How do you grip a stretch of protein that offers so little to hydrogen-bond with? This site, on a DUF5666 domain-containing protein from Streptomyces, presented a greasy, proline-rich loop, with acidic residues and a strand edge nearby.

Here was the target: MSEYGNGFACTAGAEDFTATAHRHGKGGRRVTVKGTCACRTPGYRLQLDLASPPIVPVPEELHLELAEVAPTGTVAQVITPTDVEGEFEIGDEVERVVIRNRNITVLVKEG

And here was the starting minibinder, 85 residues long: GIKELEGKLVKLRVTLEKRSFTLRFRLKNGIATIEPGAKRKSNGKAYKYQIPFKSLEELKKAIKEVILYDYGINAKSVEIIEVKN

Here is the predicted structure of the unmutated complex.
Amino acid sequence: MSEYGNGFACTAGAEDFTATAHRHGKGGRRVTVKGTCACRTPGYRLQLDLASPPIVPVPEELHLELAEVAPTGTVAQVITPTDVEGEFEIGDEVERVVIRNRNITVLVKEG
Amino acid sequence: GIKELEGKLVKLRVTLEKRSFTLRFRLKNGIATIEPGAKRKSNGKAYKYQIPFKSLEELKKAIKEVILYDYGINAKSVEIIEVKN
Repeated sequence: MSEYGNGFACTAGAEDFTATAHRHGKGGRRVTVKGTCACRTPGYRLQLDLASPPIVPVPEELHLELAEVAPTGTVAQVITPTDVEGEFEIGDEVERVVIRNRNITVLVKEG
Repeated sequence: GIKELEGKLVKLRVTLEKRSFTLRFRLKNGIATIEPGAKRKSNGKAYKYQIPFKSLEELKKAIKEVILYDYGINAKSVEIIEVKN
């Protein structure tokens, strides 16, 4: 679990995320990654991006980063659950999602 | 040569001790731009990762260095296995 501190305003742990794969028509396989993180204040927005660098020597892993977008202006100092979701096209070999900057691994479930 | 690959999408096989994996880069004007195996489906920032290079050997070395620095793994080789437009 990531704690509050330098660089992070929102906590994040593996238990806070799910990864569910689907196949859409004749297209490829897709994974929806969802989570809810406790942020220091209201007004944060969370994003899941492909990790950088995106070179991953383990084909079974999709590597992401969890980005925080801070609120502008004055906000209450209230711990606020904040949702995040991302959807990614993936190969059949992908079995788990790694949120690299939080050191979180989440198994992919077939939906 | 480099001129023959200008503008092309190259698929590279990276060989490790017990397995291999592949990467795809578009080569143009001395810059290799990755095409990741996974793509973001939602509206978001455009993904971009680029490696400048003056030769294919420099590009291969740079790829091995990222793997070593980020994962502690020494890649044995990097080979072009496919070239597309």

Every structure and every effect of a change was computed, not measured.

The target's loop ran through Pro53, Pro54, Ile55, Val56 and Pro57, and the binder surrounded it with side chains from its sheet and helix. Nearby, binder Lys39 and Lys41 paired backbones with target Glu89 and Glu87. Each candidate was made from, and compared with, the best design so far, which I'll call the reference.

## Candidate 1: Y71H

The predicted verdict on Y71H was essentially unchanged binding. On the binder's helix, Tyr71 had hydrogen-bonded to target Arg100 and the backbone of Ile55, while resting against Pro57 and His63. Histidine kept only the backbone bond and the Pro57 contact, suggesting that the others were dispensable here. The reference kept tyrosine.

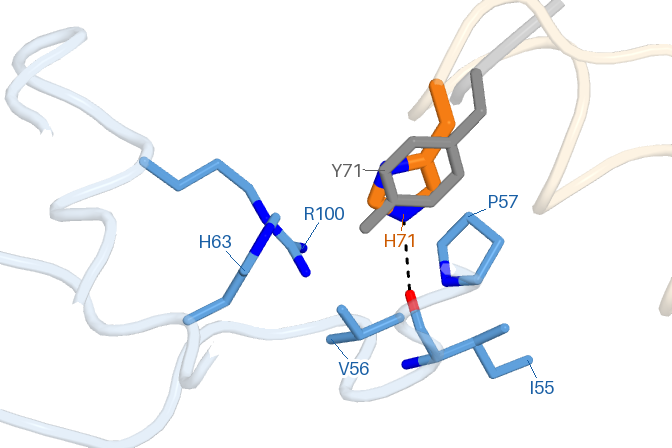
Y71H beside target Ile55, Pro57, His63 and Arg100, with the old side chain gray, the new one orange and target residues blue. Only one of the repeated predictions is pictured each time, with dashes for its possible hydrogen bonds; the text goes by what most predictions agree on, which may be fewer bonds.

## Candidate 2: F21M+L23I

For F21M+L23I, the computed call was far worse. From the binder's second strand, Phe21 had covered target Ile55, Val56, Pro57 and Pro59, with Leu23 also meeting Ile55. The variant could not be placed reliably. Trading a flat ring for a flexible chain may have hurt, but the two changes were not separated.

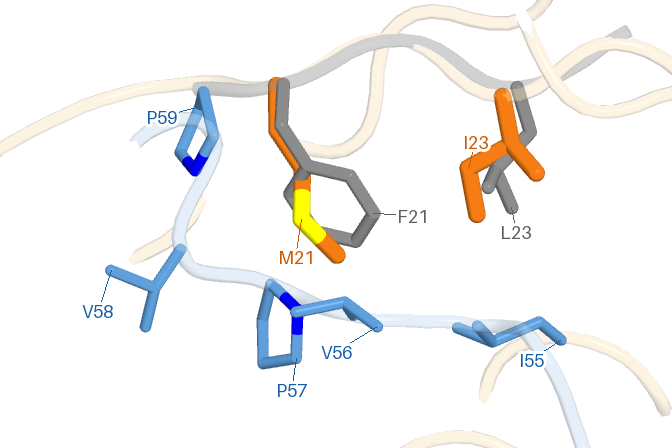
F21M+L23I overlaid on the earlier pose, along target Ile55 to Pro59.

## Candidate 3: Y49R

Swapping in Y49R was predicted to leave a much weaker binder. Tyr49, on the binder's fourth strand, had lain against target Pro53 and Pro54; with arginine, no convincing complex emerged. Aromatic faces stack well on proline rings, and a flexible, charged side chain was probably a poor substitute.

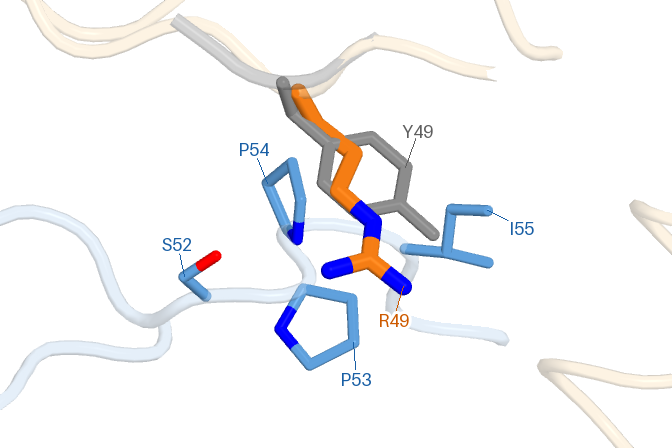
Y49R overlaid on the earlier pose, near target Pro53 and Pro54.

## Candidate 4: D70N

The verdict on D70N was improved predicted binding, and it became the reference. This binder helix position touched target Pro53 both before and after, so that contact did not explain the gain. Perhaps a neutral amide was easier than a carboxylate to shield from water beside a proline, especially on an acidic target.

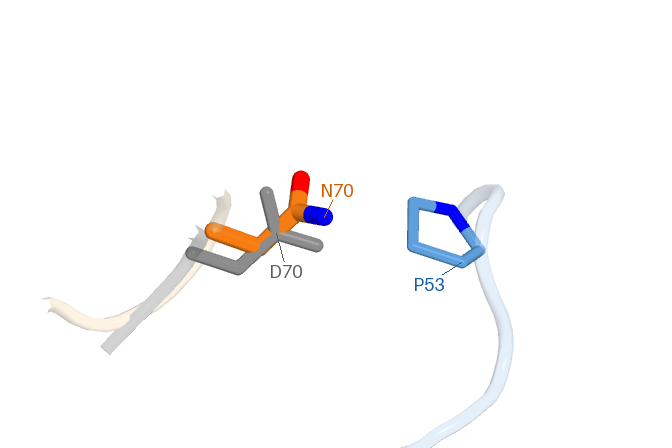
D70N beside target Pro53.

## Candidate 5: Y71W

For Y71W, the modelled call was worse. Tryptophan kept the hydrogen bond to target Ile55's backbone and the Pro57 contact, but exchanged packing against Ile55 for Val56 and His63, and lost the bond to Arg100. Histidine had given up Arg100 without apparent cost, so I suspect the larger ring's fit.

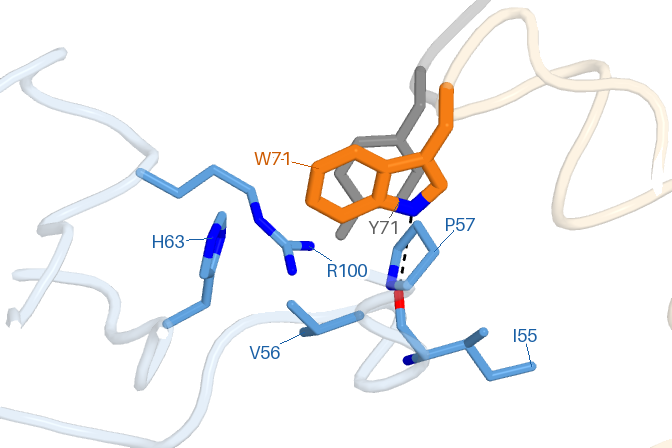
Y71W among target Ile55, Val56, Pro57, His63 and Arg100.

## Candidate 6: A38N

Swapping in A38N was expected to leave about as good a binder. In a binder loop, Ala38 had only grazed target Leu50, Leu62 and Glu89. Asparagine lay against Gly91, made a backbone-to-backbone hydrogen bond with it, and also bonded to Glu93. Such bonds may merely have replaced bonds to water. The change was not kept.

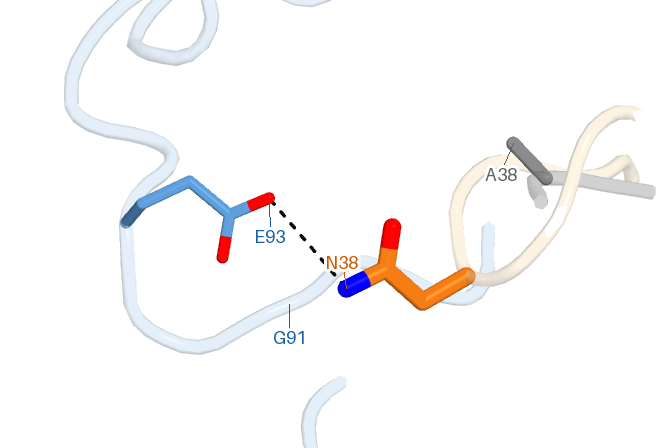
A38N near target Gly91 and Glu93, with the old binder overlaid on the new pose.

## Candidate 7: F21A+A38R

The computed verdict on F21A+A38R was sharply reduced binding. Alanine removed the binder ring that had spanned target Ile55, Val56, Pro57 and Pro59, while arginine added bulk and charge at a marginal contact. No dependable arrangement was found. The missing ring seemed the likelier cause, though arginine could have contributed.

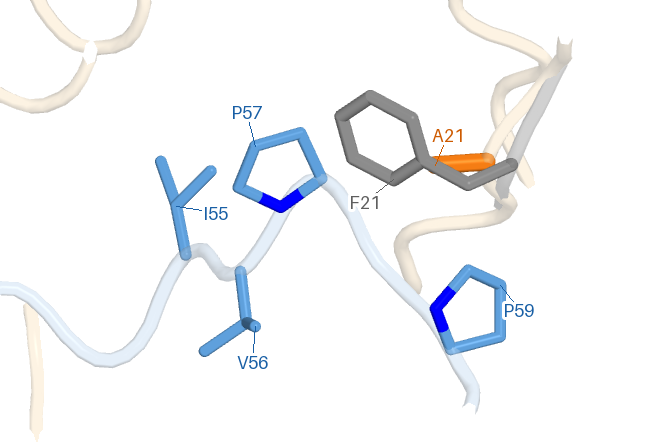
F21A overlaid on the earlier pose, near target Ile55, Val56, Pro57 and Pro59.

## Candidate 8: Y49I

For Y49I, the prediction came out far worse. With the binder's tyrosine taken off target Pro53 and Pro54, the complex again became uncertain. Isoleucine is hydrophobic and uncharged, so greasiness alone was apparently insufficient. Together with arginine, it pointed to a preference for tyrosine's shape and reach.

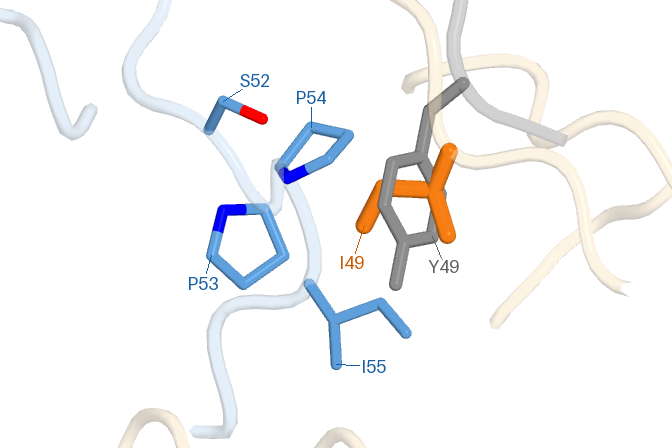
Y49I overlaid on the earlier pose, along target Ser52 to Ile55.

## Candidate 9: F21I

Putting in F21I left a weaker binder in the prediction. Isoleucine still reached target Pro57 and Pro59, but no longer Ile55 or Val56, and a new contact between binder Leu16 and target Pro57 did not compensate. Phenylalanine's advantage seemed to be its breadth across the loop.

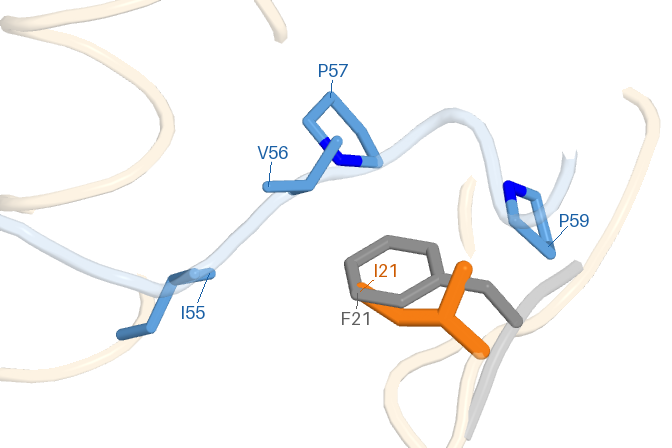
F21I beside target Ile55, Val56, Pro57 and Pro59.

## Candidate 10: R19S+I73D

The predicted verdict on R19S+I73D was greatly reduced binding. Both positions sat in binder loops: Arg19 had touched target Pro59 and formed a salt bridge with Glu60, while Ile73 had leaned on Pro57. The variant had no trustworthy placement. Losing the charge pair, putting an acid against proline, or both could have been responsible.

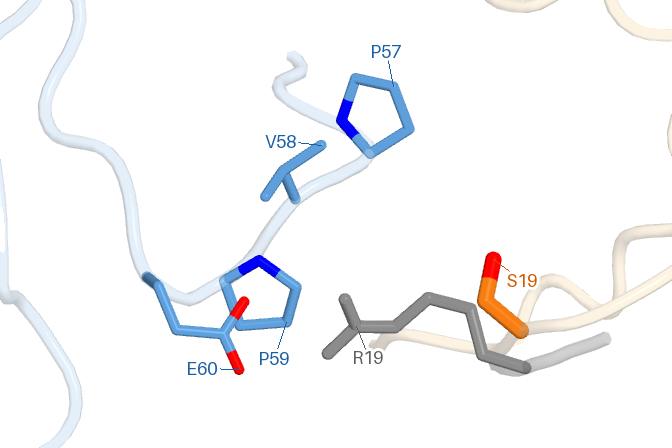
R19S overlaid on the earlier pose, along target Pro57 to Glu60.

## Candidate 11: R40K+Y47T

For R40K+Y47T, the computed call was better, and both binder loop changes joined D70N in the reference. Arg40, though paired with target Asp49 at the start, had by now only brushed Glu87 and Phe88. Lysine restored that salt bridge, hydrogen-bonded to Leu48's backbone and settled against Phe88.

Meanwhile, Thr47 made no lasting contact, giving up tyrosine's packing against target Leu50, Ser52 and Pro54 and its bond to Ser52. Binder Ile34 gained target Ile55 and binder Pro36 gained Pro54, while binder Ile67 lost Ile55. Lysine offered an attractive explanation, but neither change was tested alone.

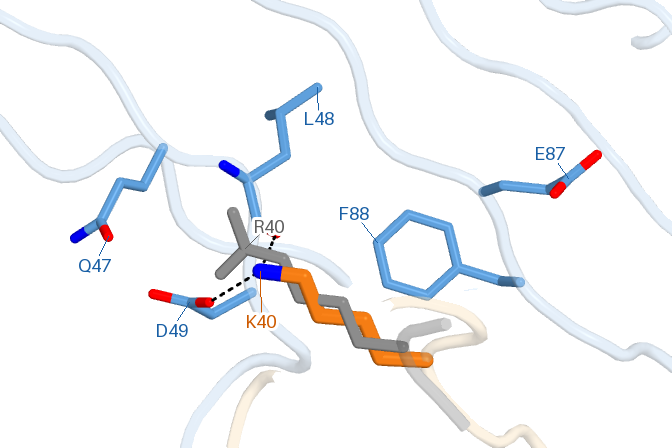
R40K among target Leu48, Asp49, Glu87 and Phe88.

## Candidate 12: Y49Q+Y71W

Swapping in Y49Q+Y71W was predicted to give a far weaker binder. Binder Tyr49 had covered target Pro53 and Pro54, and Tyr71 had engaged Ile55, Pro57 and Arg100. Without them, the binding geometry was unresolved. Tryptophan had already been unfavorable alone, and losing the other ring plausibly added to the cost.

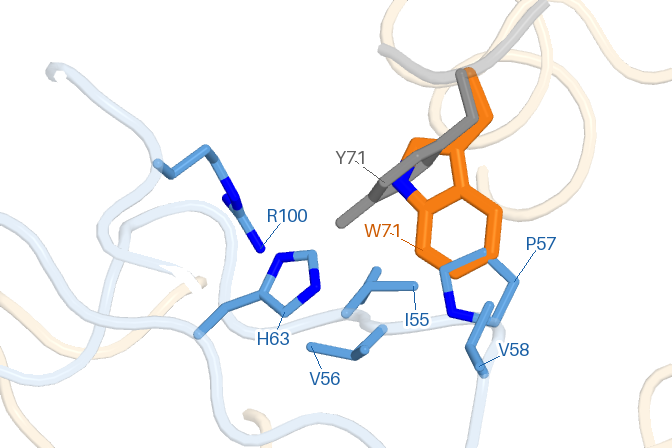
Y71W overlaid on the earlier pose, near target Ile55, Pro57, His63 and Arg100.

## Candidate 13: P36V

The modelled verdict on P36V was severely reduced binding. Binder Pro36 had nestled against target Leu50 and Pro54, and valine yielded no credible complex. Because proline restricts its own backbone, it may have both supplied a contact surface and shaped the binder loop leading to the target's strand edge.

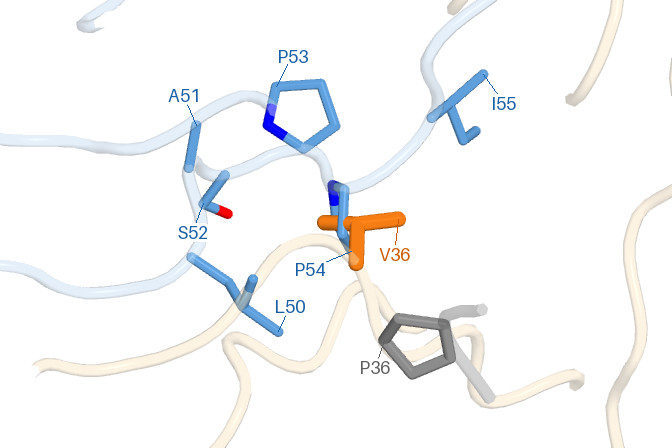
P36V overlaid on the earlier pose, along target Leu50 to Ile55.

## Candidate 14: I34F+Y49Q

For I34F+Y49Q, the predicted call was worse. On the binder's third strand, Phe34 retained isoleucine's contacts with target Pro54 and Ile55, while Gln49 held Pro54 but lost Pro53. Elsewhere, binder Phe21 slipped off target Ile55 and Val56, and binder Pro36 off Pro54, although binder Thr47 picked up Ser52. Thinner coverage of the loop may have explained the decline.

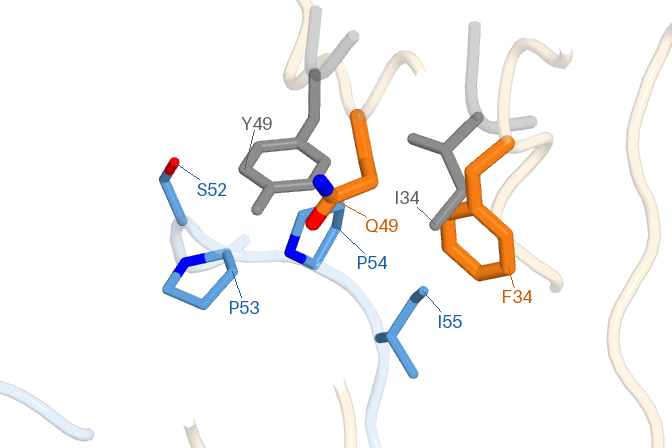
I34F+Y49Q beside target Ser52, Pro53, Pro54 and Ile55.

## Candidate 15: K39L+Y71L

Introducing K39L+Y71L was expected to weaken the binder greatly. Binder Lys39 had bonded to target Glu89 through its backbone, which leucine could in principle still do. Leucine at 71, however, could not reproduce tyrosine's side-chain hydrogen bonds to target Ile55 and Arg100. That made Y71L my main suspect, but with paired changes and no reliable structure, the cause stayed open.

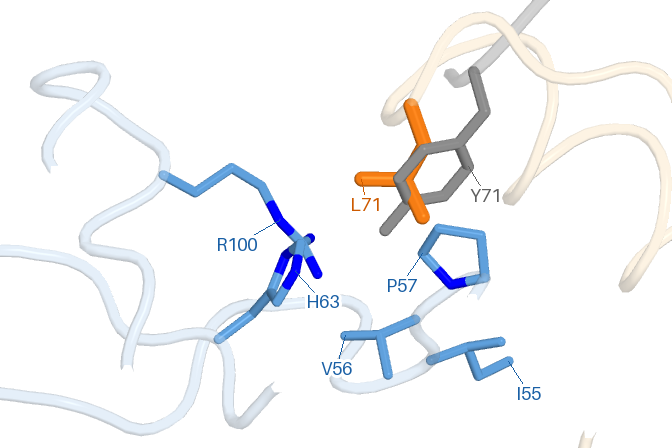
Y71L near target Ile55, Pro57, His63 and Arg100.

## Candidate 16: I34F+G37S

The computed verdict on I34F+G37S was roughly unchanged binding, so the reference stood. Binder Phe34 still met target Pro54 and Ile55, and Ser37, like the loop glycine before it, only skimmed Glu89. Binder Ile67 regained target Ile55, perhaps offsetting the loss of Phe21's contact with target Val56 and Pro36's with Pro54.

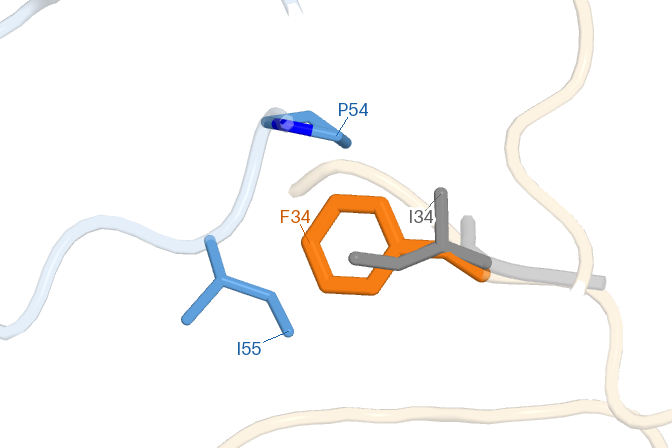
I34F beside target Pro54 and Ile55.

## Candidate 17: I34F

For I34F alone, the predicted call was no real difference, and isoleucine stayed. Binder Phe34 touched target Pro54 but not Ile55, and the surrounding contacts shifted as in the previous candidate. This suggested that G37S had done little, and that Y49Q had caused the decline when paired with I34F.

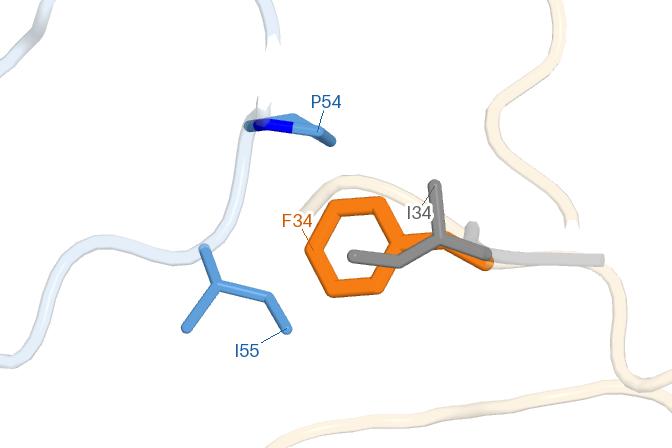
I34F with target Pro54 and Ile55.

## What this target wanted

The best design overall carried R40K+Y47T+D70N and was predicted to bind better than the start, with a confidently modelled interface.

Its sequence was: GIKELEGKLVKLRVTLEKRSFTLRFRLKNGIATIEPGAKKKSNGKATKYQIPFKSLEELKKAIKEVILYNYGINAKSVEIIEVKN

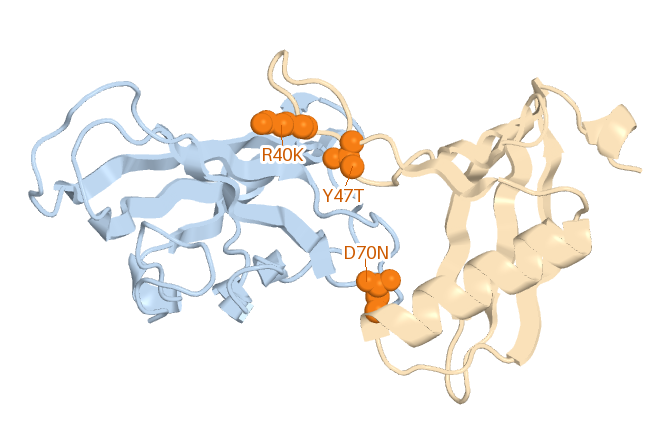
The whole final complex, with the target pale blue, the binder pale orange and the side chains changed by R40K+Y47T+D70N as orange spheres.

Above all, the predictions favored rings around the target's proline-rich loop. Binder Phe21 spanned target Ile55, Val56, Pro57 and Pro59, binder Tyr49 covered Pro53 and Pro54, and binder Pro36 met Leu50 and Pro54. Binder position 71 suited a modest ring able to hydrogen-bond to target Ile55's backbone, with histidine matching tyrosine where tested. Hydrophobic binder residues at 23, 34, 66 and 73 completed the lining, and 34 accepted isoleucine or phenylalanine.

Around that core, they favored neutral asparagine over aspartate at binder position 70, and Lys40, reaching target Asp49, together with the smaller Thr47. The best design also retained the backbone pairing with target Glu87 and Glu89 and the salt bridge from binder Arg19 to target Glu60.

They disfavored the nonaromatic replacements tried at binder positions 21 and 49, valine at 36, tryptophan at 71, and the pairs R19S+I73D and K39L+Y71L. Extra hydrogen bonds from position 38 brought no predicted gain. So, on these predictions, preserve the close fit around the prolines first, and then adjust the charged and polar groups around it.